The target is a bacterial SnoaL-like domain-containing protein.

Target sequence: MSVTELPQSPTAGLYQEIQQFYAQQMHLLDDGRVGEWADTFTEDGVFAANAQPVPAVGRAAITEAAAKATEAYAAAGVQRRHWLGMVSVESATPEAVTARCYALVIETPRGGRPEIKASTLCEDRIVRSGGTWRIQDRQITRDDLI

Starting minibinder sequence: SFYDVIYWYFYLQAVGDSSPGDPRLRRLARRAHRRLRRLRRLAWRYRDDPARFERILARMRRVMERFEASA

This is the structural model for those sequences.
Amino acid sequence: MSVTELPQSPTAGLYQEIQQFYAQQMHLLDDGRVGEWADTFTEDGVFAANAQPVPAVGRAAITEAAAKATEAYAAAGVQRRHWLGMVSVESATPEAVTARCYALVIETPRGGRPEIKASTLCEDRIVRSGGTWRIQDRQITRDDLI
Amino acid sequence: SFYDVIYWYFYLQAVGDSSPGDPRLRRLARRAHRRLRRLRRLAWRYRDDPARFERILARMRRVMERFEASA
């Protein structure tokens, strides 16, 4: 094959597994179920974002960072929803998937109107670990901070 | 600590963006958040220099303390 500009398509089953994983992961976070959400990362997982001064390295750090953010939005009376779309499986082996997607974060203050507060690129390495998919590396690029 | 910075960063952003909130509190929160945002960029620049990084975190904590005292 002389042209390799586009990634090869995943199997339909794999693609649906990754979509289900993302949906459940974001539901956990948006529902404030931080411990369960953090379990979707490997123990050595990395969450890095251009919105944060340093990456969160390891599940414990990821948990604490998410707990603080969740606590802050609850205190401010703001509901967040993470909407992930345009999901692409960029590469796949039986043990690991590289995925790319867009995320919109909708914030709704109590009694107020919903607003799009973040438009981001999300780049993930997702691995089989303990019989399930877990994030090993997440890189978030907020568009307003480029 | 670093986790306290995360709490305040998101809290001040949310308060500053609150449409029907107290106008004075919103102004204080937006001002503090702008200072934290600038310091965050500086912390990123010096993330591999522990002495400078810790001094920048101390500056961020003082922004939070000043906001608390004013609010």

All structures and binding effects described here are computed predictions, and none has been measured.

The first mutant, I6K with R40K, is disfavored by the calculation relative to the starting design. It puts lysine in place of a hydrophobic residue in the binder's first helix and an arginine in its second. Neither design can be placed reliably on the target, so contacts offer no explanation.

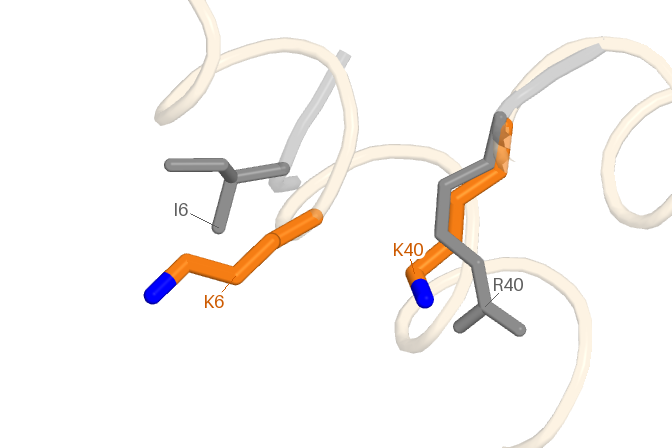
I6K and R40K, with the old binder laid onto the new pose and no target residue near enough to draw; close-ups show old side chains in gray, new ones in orange and target residues in blue. In every panel, a dashed line is a polar contact in that particular model; some don't hold up in repeat predictions, and the text doesn't count them.

Q13I with A14T is expected to be a weaker binder than the start. Both substitutions bring β-branched side chains into the first helix, which may strain it, but the binding mode remains too uncertain to interpret.

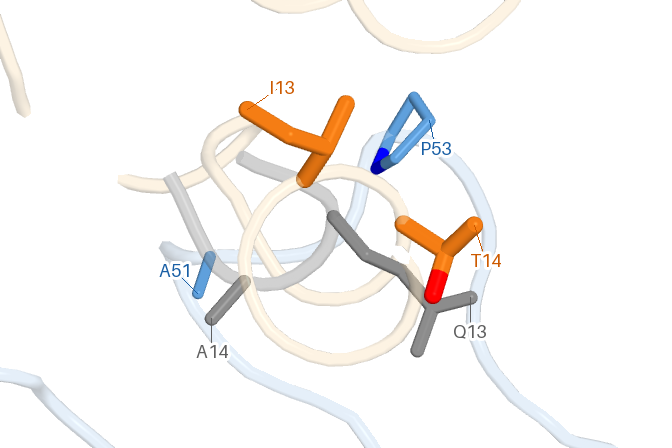
Q13I and A14T near target Ala51 and Pro53, with the old binder laid onto the new pose.

The calculation favors Q13E with S18N, which becomes the current lead. A defined complex now emerges. Binder Glu13 forms salt bridges with target Lys117 and Arg142, while Asn18, in the loop after the first helix, rests on target Val78 and Pro109 and hydrogen-bonds to Glu107. Either substitution could be helping to fix the orientation.

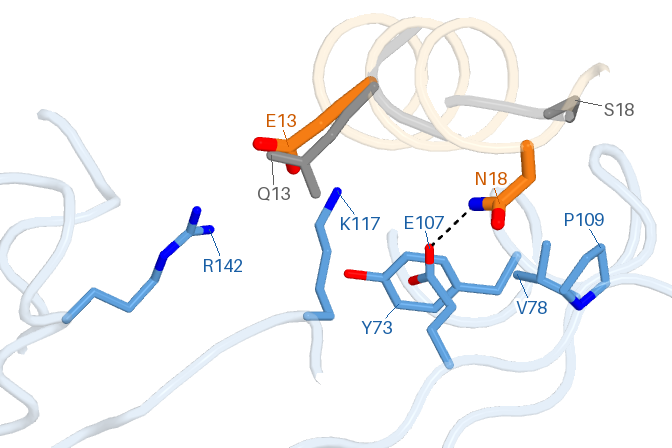
Q13E and S18N with target Val78, Glu107, Pro109, Lys117 and Arg142.

R40E leaves predicted binding essentially unchanged, and the current lead stays. Arginine and glutamate both lie against target Pro53, which suggests that charge matters little to this contact.

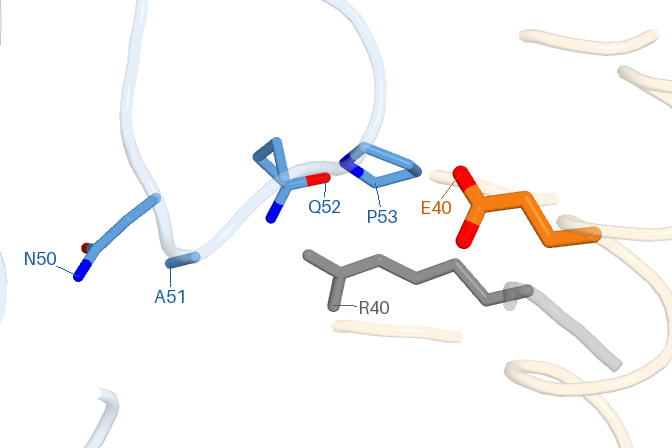
R40E beside target Asn50, Ala51, Gln52 and Pro53.

Y7T with Y9W is strongly disfavored by the calculation, and the mutant has no dependable placement. In the current lead, binder Tyr7 covers Lys68, Glu71 and Ala72 on a target helix, whereas Tyr9 only grazes target Ala51. Losing the broad Tyr7 contact is the likelier cause, though the bulkier tryptophan may contribute.

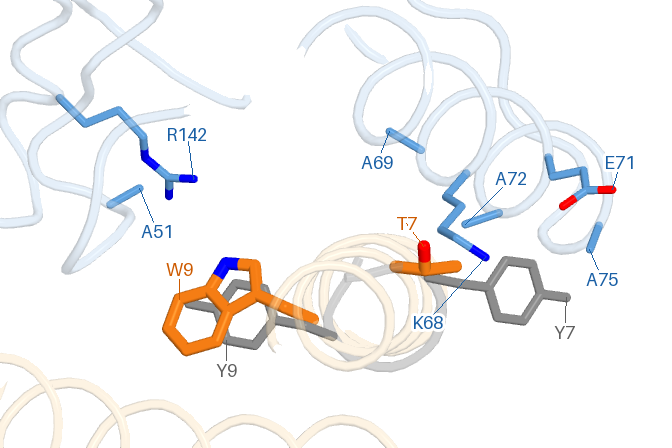
Y7T and Y9W with target Ala51, Lys68, Glu71 and Ala72.

A14Y with N18R gives a mutant expected to bind more weakly. Binder Tyr14 presses against target Tyr73, Ala76, Val78 and Glu107, which alanine only brushed, and hydrogen-bonds to Glu107. Arg18 keeps the contacts with target Val78 and Pro109 but lacks the asparagine's hydrogen bond. Binder Glu13 also loses its salt bridge to target Arg142, so the large ring may gain its contacts at its neighbors' expense.

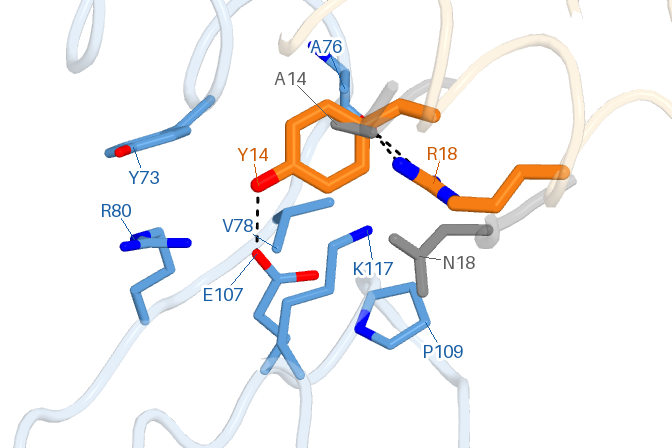
A14Y and N18R with target Tyr73, Ala76, Val78, Glu107 and Pro109.

For E13N with W44F, the prediction is a much weaker binder, with no settled binding mode. The mutant gives up the salt bridges from binder Glu13 to target Lys117 and Arg142, and shrinks the second-helix ring that lay on target Pro53 and Val54. The two effects cannot be separated here.

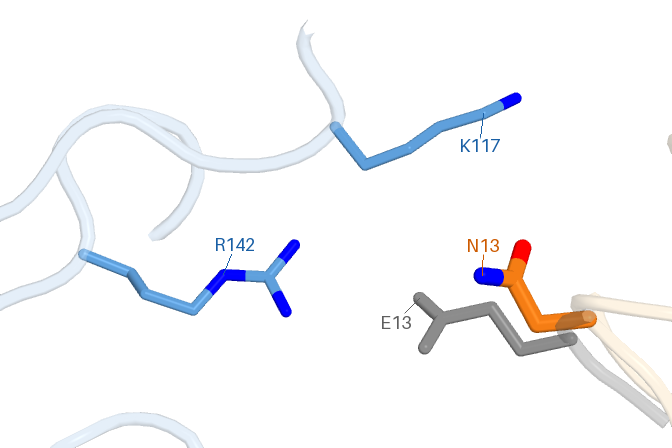
E13N with target Lys117 and Arg142.

F10N is favored by the calculation and becomes the current lead. Binder Phe10 touched target Gln52, Ala69 and Tyr73, whereas asparagine keeps only Tyr73, and binder Arg40 eases away from target Pro53. Since less contact does better, the phenyl ring may have been too bulky for this partly polar site.

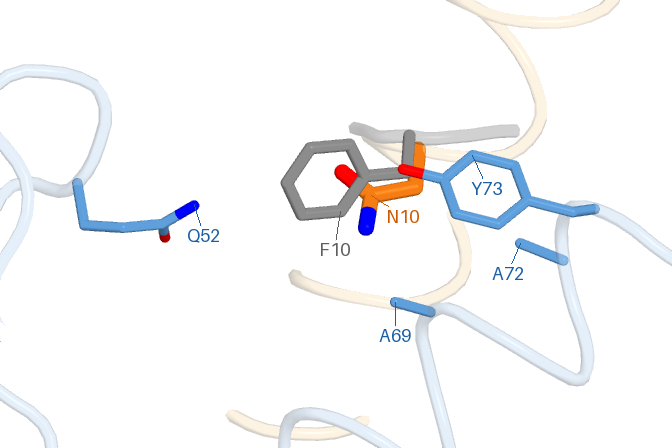
F10N among target Gln52, Ala69, Ala72 and Tyr73.

E13A with A14E is expected to be a far weaker binder, and its position on the target becomes uncertain. Binder residue 13 can no longer pair with target Lys117. The acid moves instead to position 14, where alanine sat against target Tyr73 and where a carboxylate might be crowded or repelled by target Glu107.

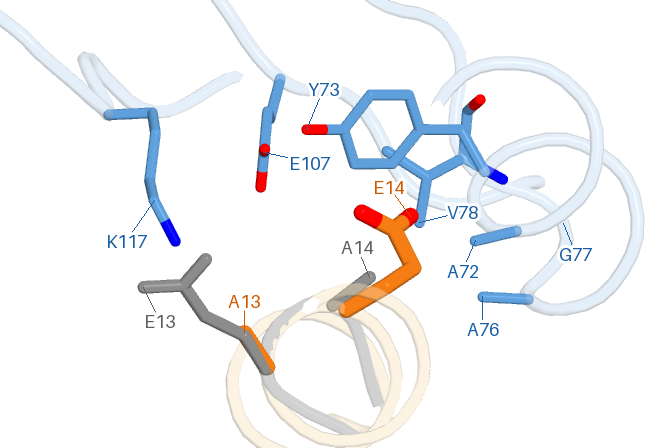
E13A and A14E laid onto the earlier design's pose, near target Tyr73, Glu107 and Lys117.

P20N with R40T yields a stronger predicted binder, and both substitutions are carried forward in the current lead. Binder Thr40 settles onto target Pro53, which arginine only skimmed, and Trp44 gains contact with target Pro55. Asn20 lightly reaches the target loop from Arg110 to Gly112, where proline made no lasting contact, although Asn18 loses its hold on target Val78 and Glu107. A closer fit of the second helix is plausible, but neither substitution is tested alone.

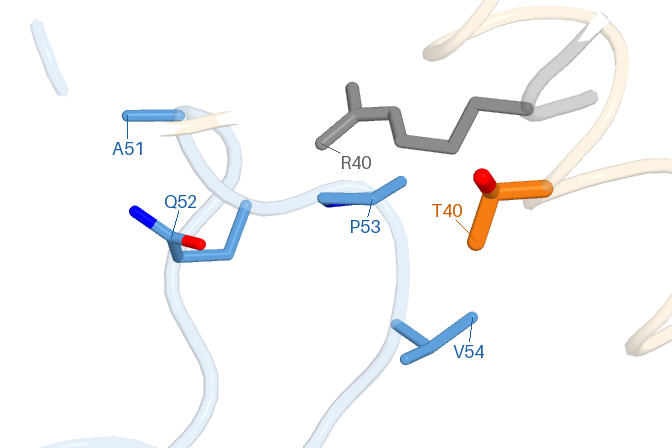
R40T beside target Ala51, Gln52, Pro53 and Val54.

The calculation is indifferent to N10A with N18S, so the current lead is kept. In that design, binder Asn10 hydrogen-bonds to target Gln52 and Tyr73. Alanine loses these bonds but still touches Tyr73, and Ser18 loosens the contact with target Pro109. Meanwhile, binder Ile6 gains target Ala69 and Arg37 gains target Leu145. Small size may matter more than hydrogen bonding at position 10.

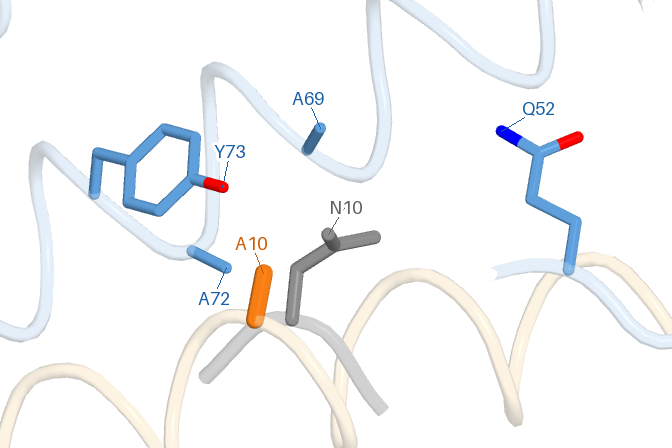
N10A among target Gln52, Ala69, Ala72 and Tyr73.

Y7N is heavily disfavored by the calculation. Binder Tyr7 spanned target Lys68, Glu71 and Ala72, while asparagine scarcely reaches Lys68. The binder shifts, with Tyr3 leaving target Glu64 and Lys68 and Ile6 leaving target Ala65. This single substitution isolates position 7 and suggests that its broad ring anchors the first helix, in keeping with the earlier Y7T mutant.

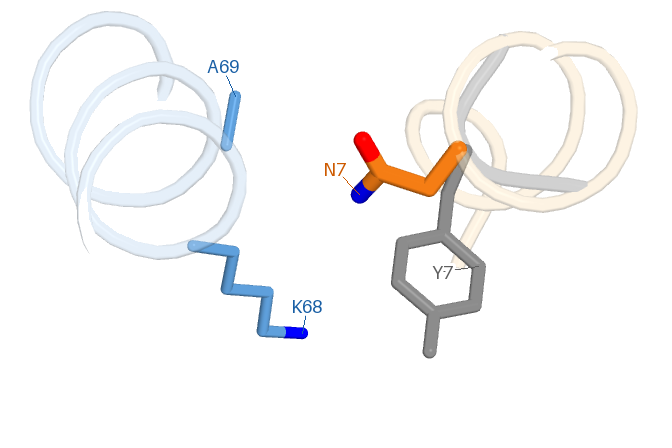
Y7N near target Lys68 and Ala69, with the old binder laid onto the new pose.

Much weaker binding is predicted for E13D with A14D, which adopts no reliable pose. Aspartate keeps the charge of binder Glu13 but may be too short to reach target Arg142. Asp14 puts another acid where alanine lightly met target Tyr73, Ala76, Val78 and Glu107. Adjacent aspartates could also destabilize the helix.

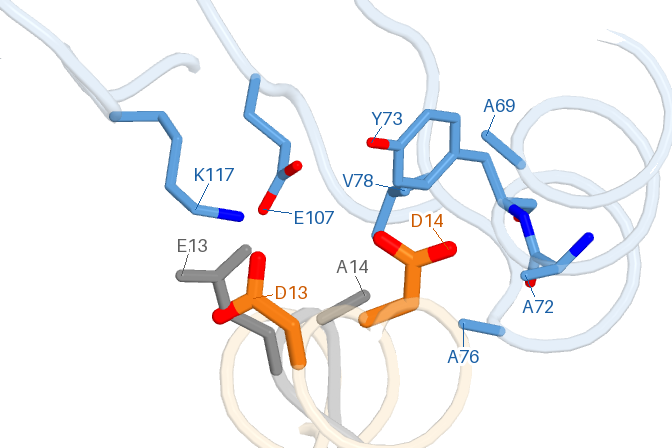
E13D and A14D laid onto the earlier design's pose, near target Tyr73, Val78, Glu107 and Lys117.

F2Y with N18Q is neither favored nor disfavored, and is not kept. Binder Tyr2 retains the phenylalanine's contact with target Val54 and adds a hydrogen bond to its backbone. Gln18 stays on target Pro109, reaches Val78 and bonds to the backbone of Ala76. These extra bonds may do little more than replace bonds to water.

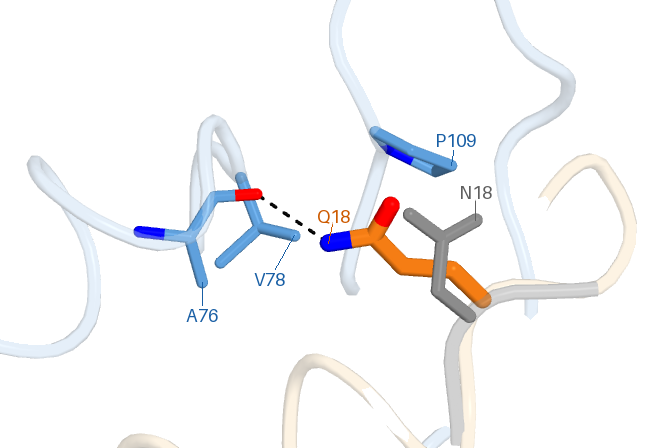
N18Q with target Ala76, Val78 and Pro109.

N10M with Y11L is expected to be a weaker binder. Binder Met10 touches target Gln52 and Ala69 but loses Tyr73 and the asparagine's hydrogen bonds. Leu11 keeps target Ala75 and Ala76 but misses Ala72, which tyrosine covered. Both the bulk at position 10 and the reduced coverage at 11 could contribute.

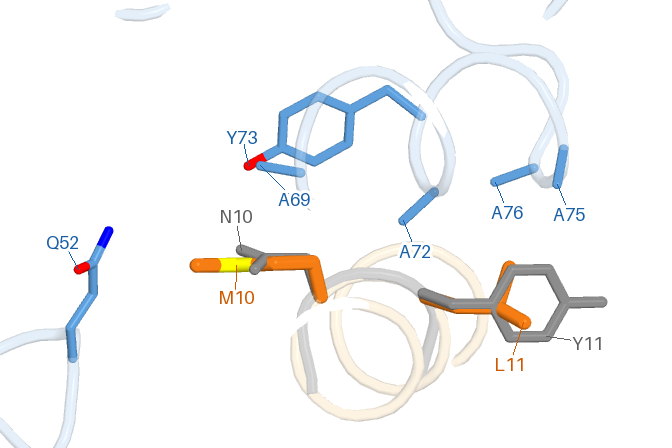
N10M and Y11L with target Gln52, Ala69, Ala72, Tyr73, Ala75 and Ala76.

The calculation strongly disfavors N10D with E13K. Binder Asp10 abandons target Gln52 and Tyr73 for Lys117 and Arg142, the former partners of Glu13, while Lys13 finds no stable contact. The binder shifts, and Ile6, Tyr7 and Tyr11 lose target Ala65, Glu71 and Ala72, respectively. Moving the acid back a helical turn seems to pull the binder out of register with the target helix.

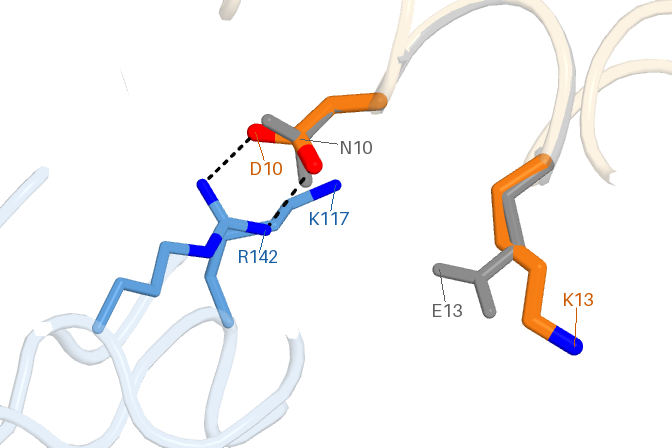
N10D and E13K near target Lys117 and Arg142, with the old binder laid onto the new pose.

D4T with R41T makes no appreciable difference to predicted binding, and the current lead stands. Binder Asp4 had only a glancing contact with target Lys68, which threonine drops, and neither side chain at position 41 engages the target consistently. In this pose, there appears to be little to lose at either site.

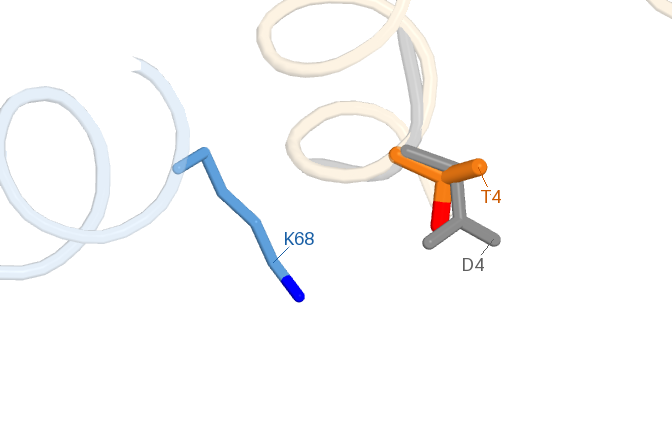
D4T beside target Lys68.

F2Q with E13N is expected to be a stronger binder and becomes the current lead. Binder Gln2 stays against target Val54, while Asn13 gives up the salt bridge to target Arg142 and only brushes Lys117. The binder shifts: Ser1 hydrogen-bonds to target Glu64, Tyr3 leaves target Lys68 and gains Ala56 and Ala61, and Trp44 leaves target Val54 and Pro55. The reseated N-terminus may outweigh the lost charge pair. E13N also appeared in a strongly disfavored mutant, so its effect may depend on the background, or W44F may have caused that earlier drop.

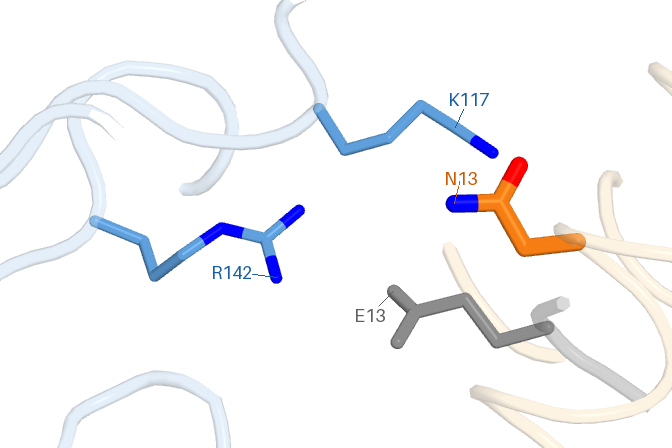
E13N with target Lys117 and Arg142.

This is the best design overall, and the calculation favors it far above the start. It carries F2Q, F10N, Q13N, S18N, P20N and R40T, and its interface is predicted with confidence.

Final sequence: SQYDVIYWYNYLNAVGDNSNGDPRLRRLARRAHRRLRRLTRLAWRYRDDPARFERILARMRRVMERFEASA

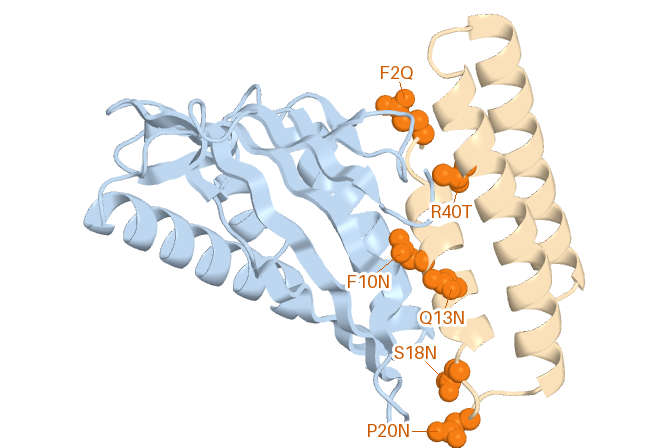
The whole final complex, with the target in pale blue, the binder in pale orange and side chains that differ from the start as orange spheres.

Against this target, the predictions favor a binder that lays broad, largely nonpolar side chains along the alanine-rich target helix from Ala61 to Ala76. Binder Tyr3, Ile6, Tyr7 and Tyr11 do this, with the clearest evidence for keeping a large ring at position 7. Between these anchors, smaller residues are preferred. Position 10, facing target Tyr73, suits asparagine and appears to tolerate alanine. Position 14, against target Val78, is best left as alanine: every mutant with a larger or acidic residue there is disfavored, although each also carries another substitution.

A second patch centers on target Pro53, which binder Thr40, Ala43, Trp44 and Phe53 surround. The predictions support a compact residue at 40 and, less certainly, retaining tryptophan at 44. Binder Arg37 and Arg41 extend the interface to target Leu145.

Polar contacts appear more interchangeable. Target Lys117 pairs with binder Glu13 in earlier designs and with Asp17 in the final one, where Asp4 also pairs with target Lys68. The calculation gives little reason to add hydrogen bonds at positions 2 and 18. It argues against shrinking Tyr7, crowding positions 10 and 14, or moving the acid from position 13 to either of them.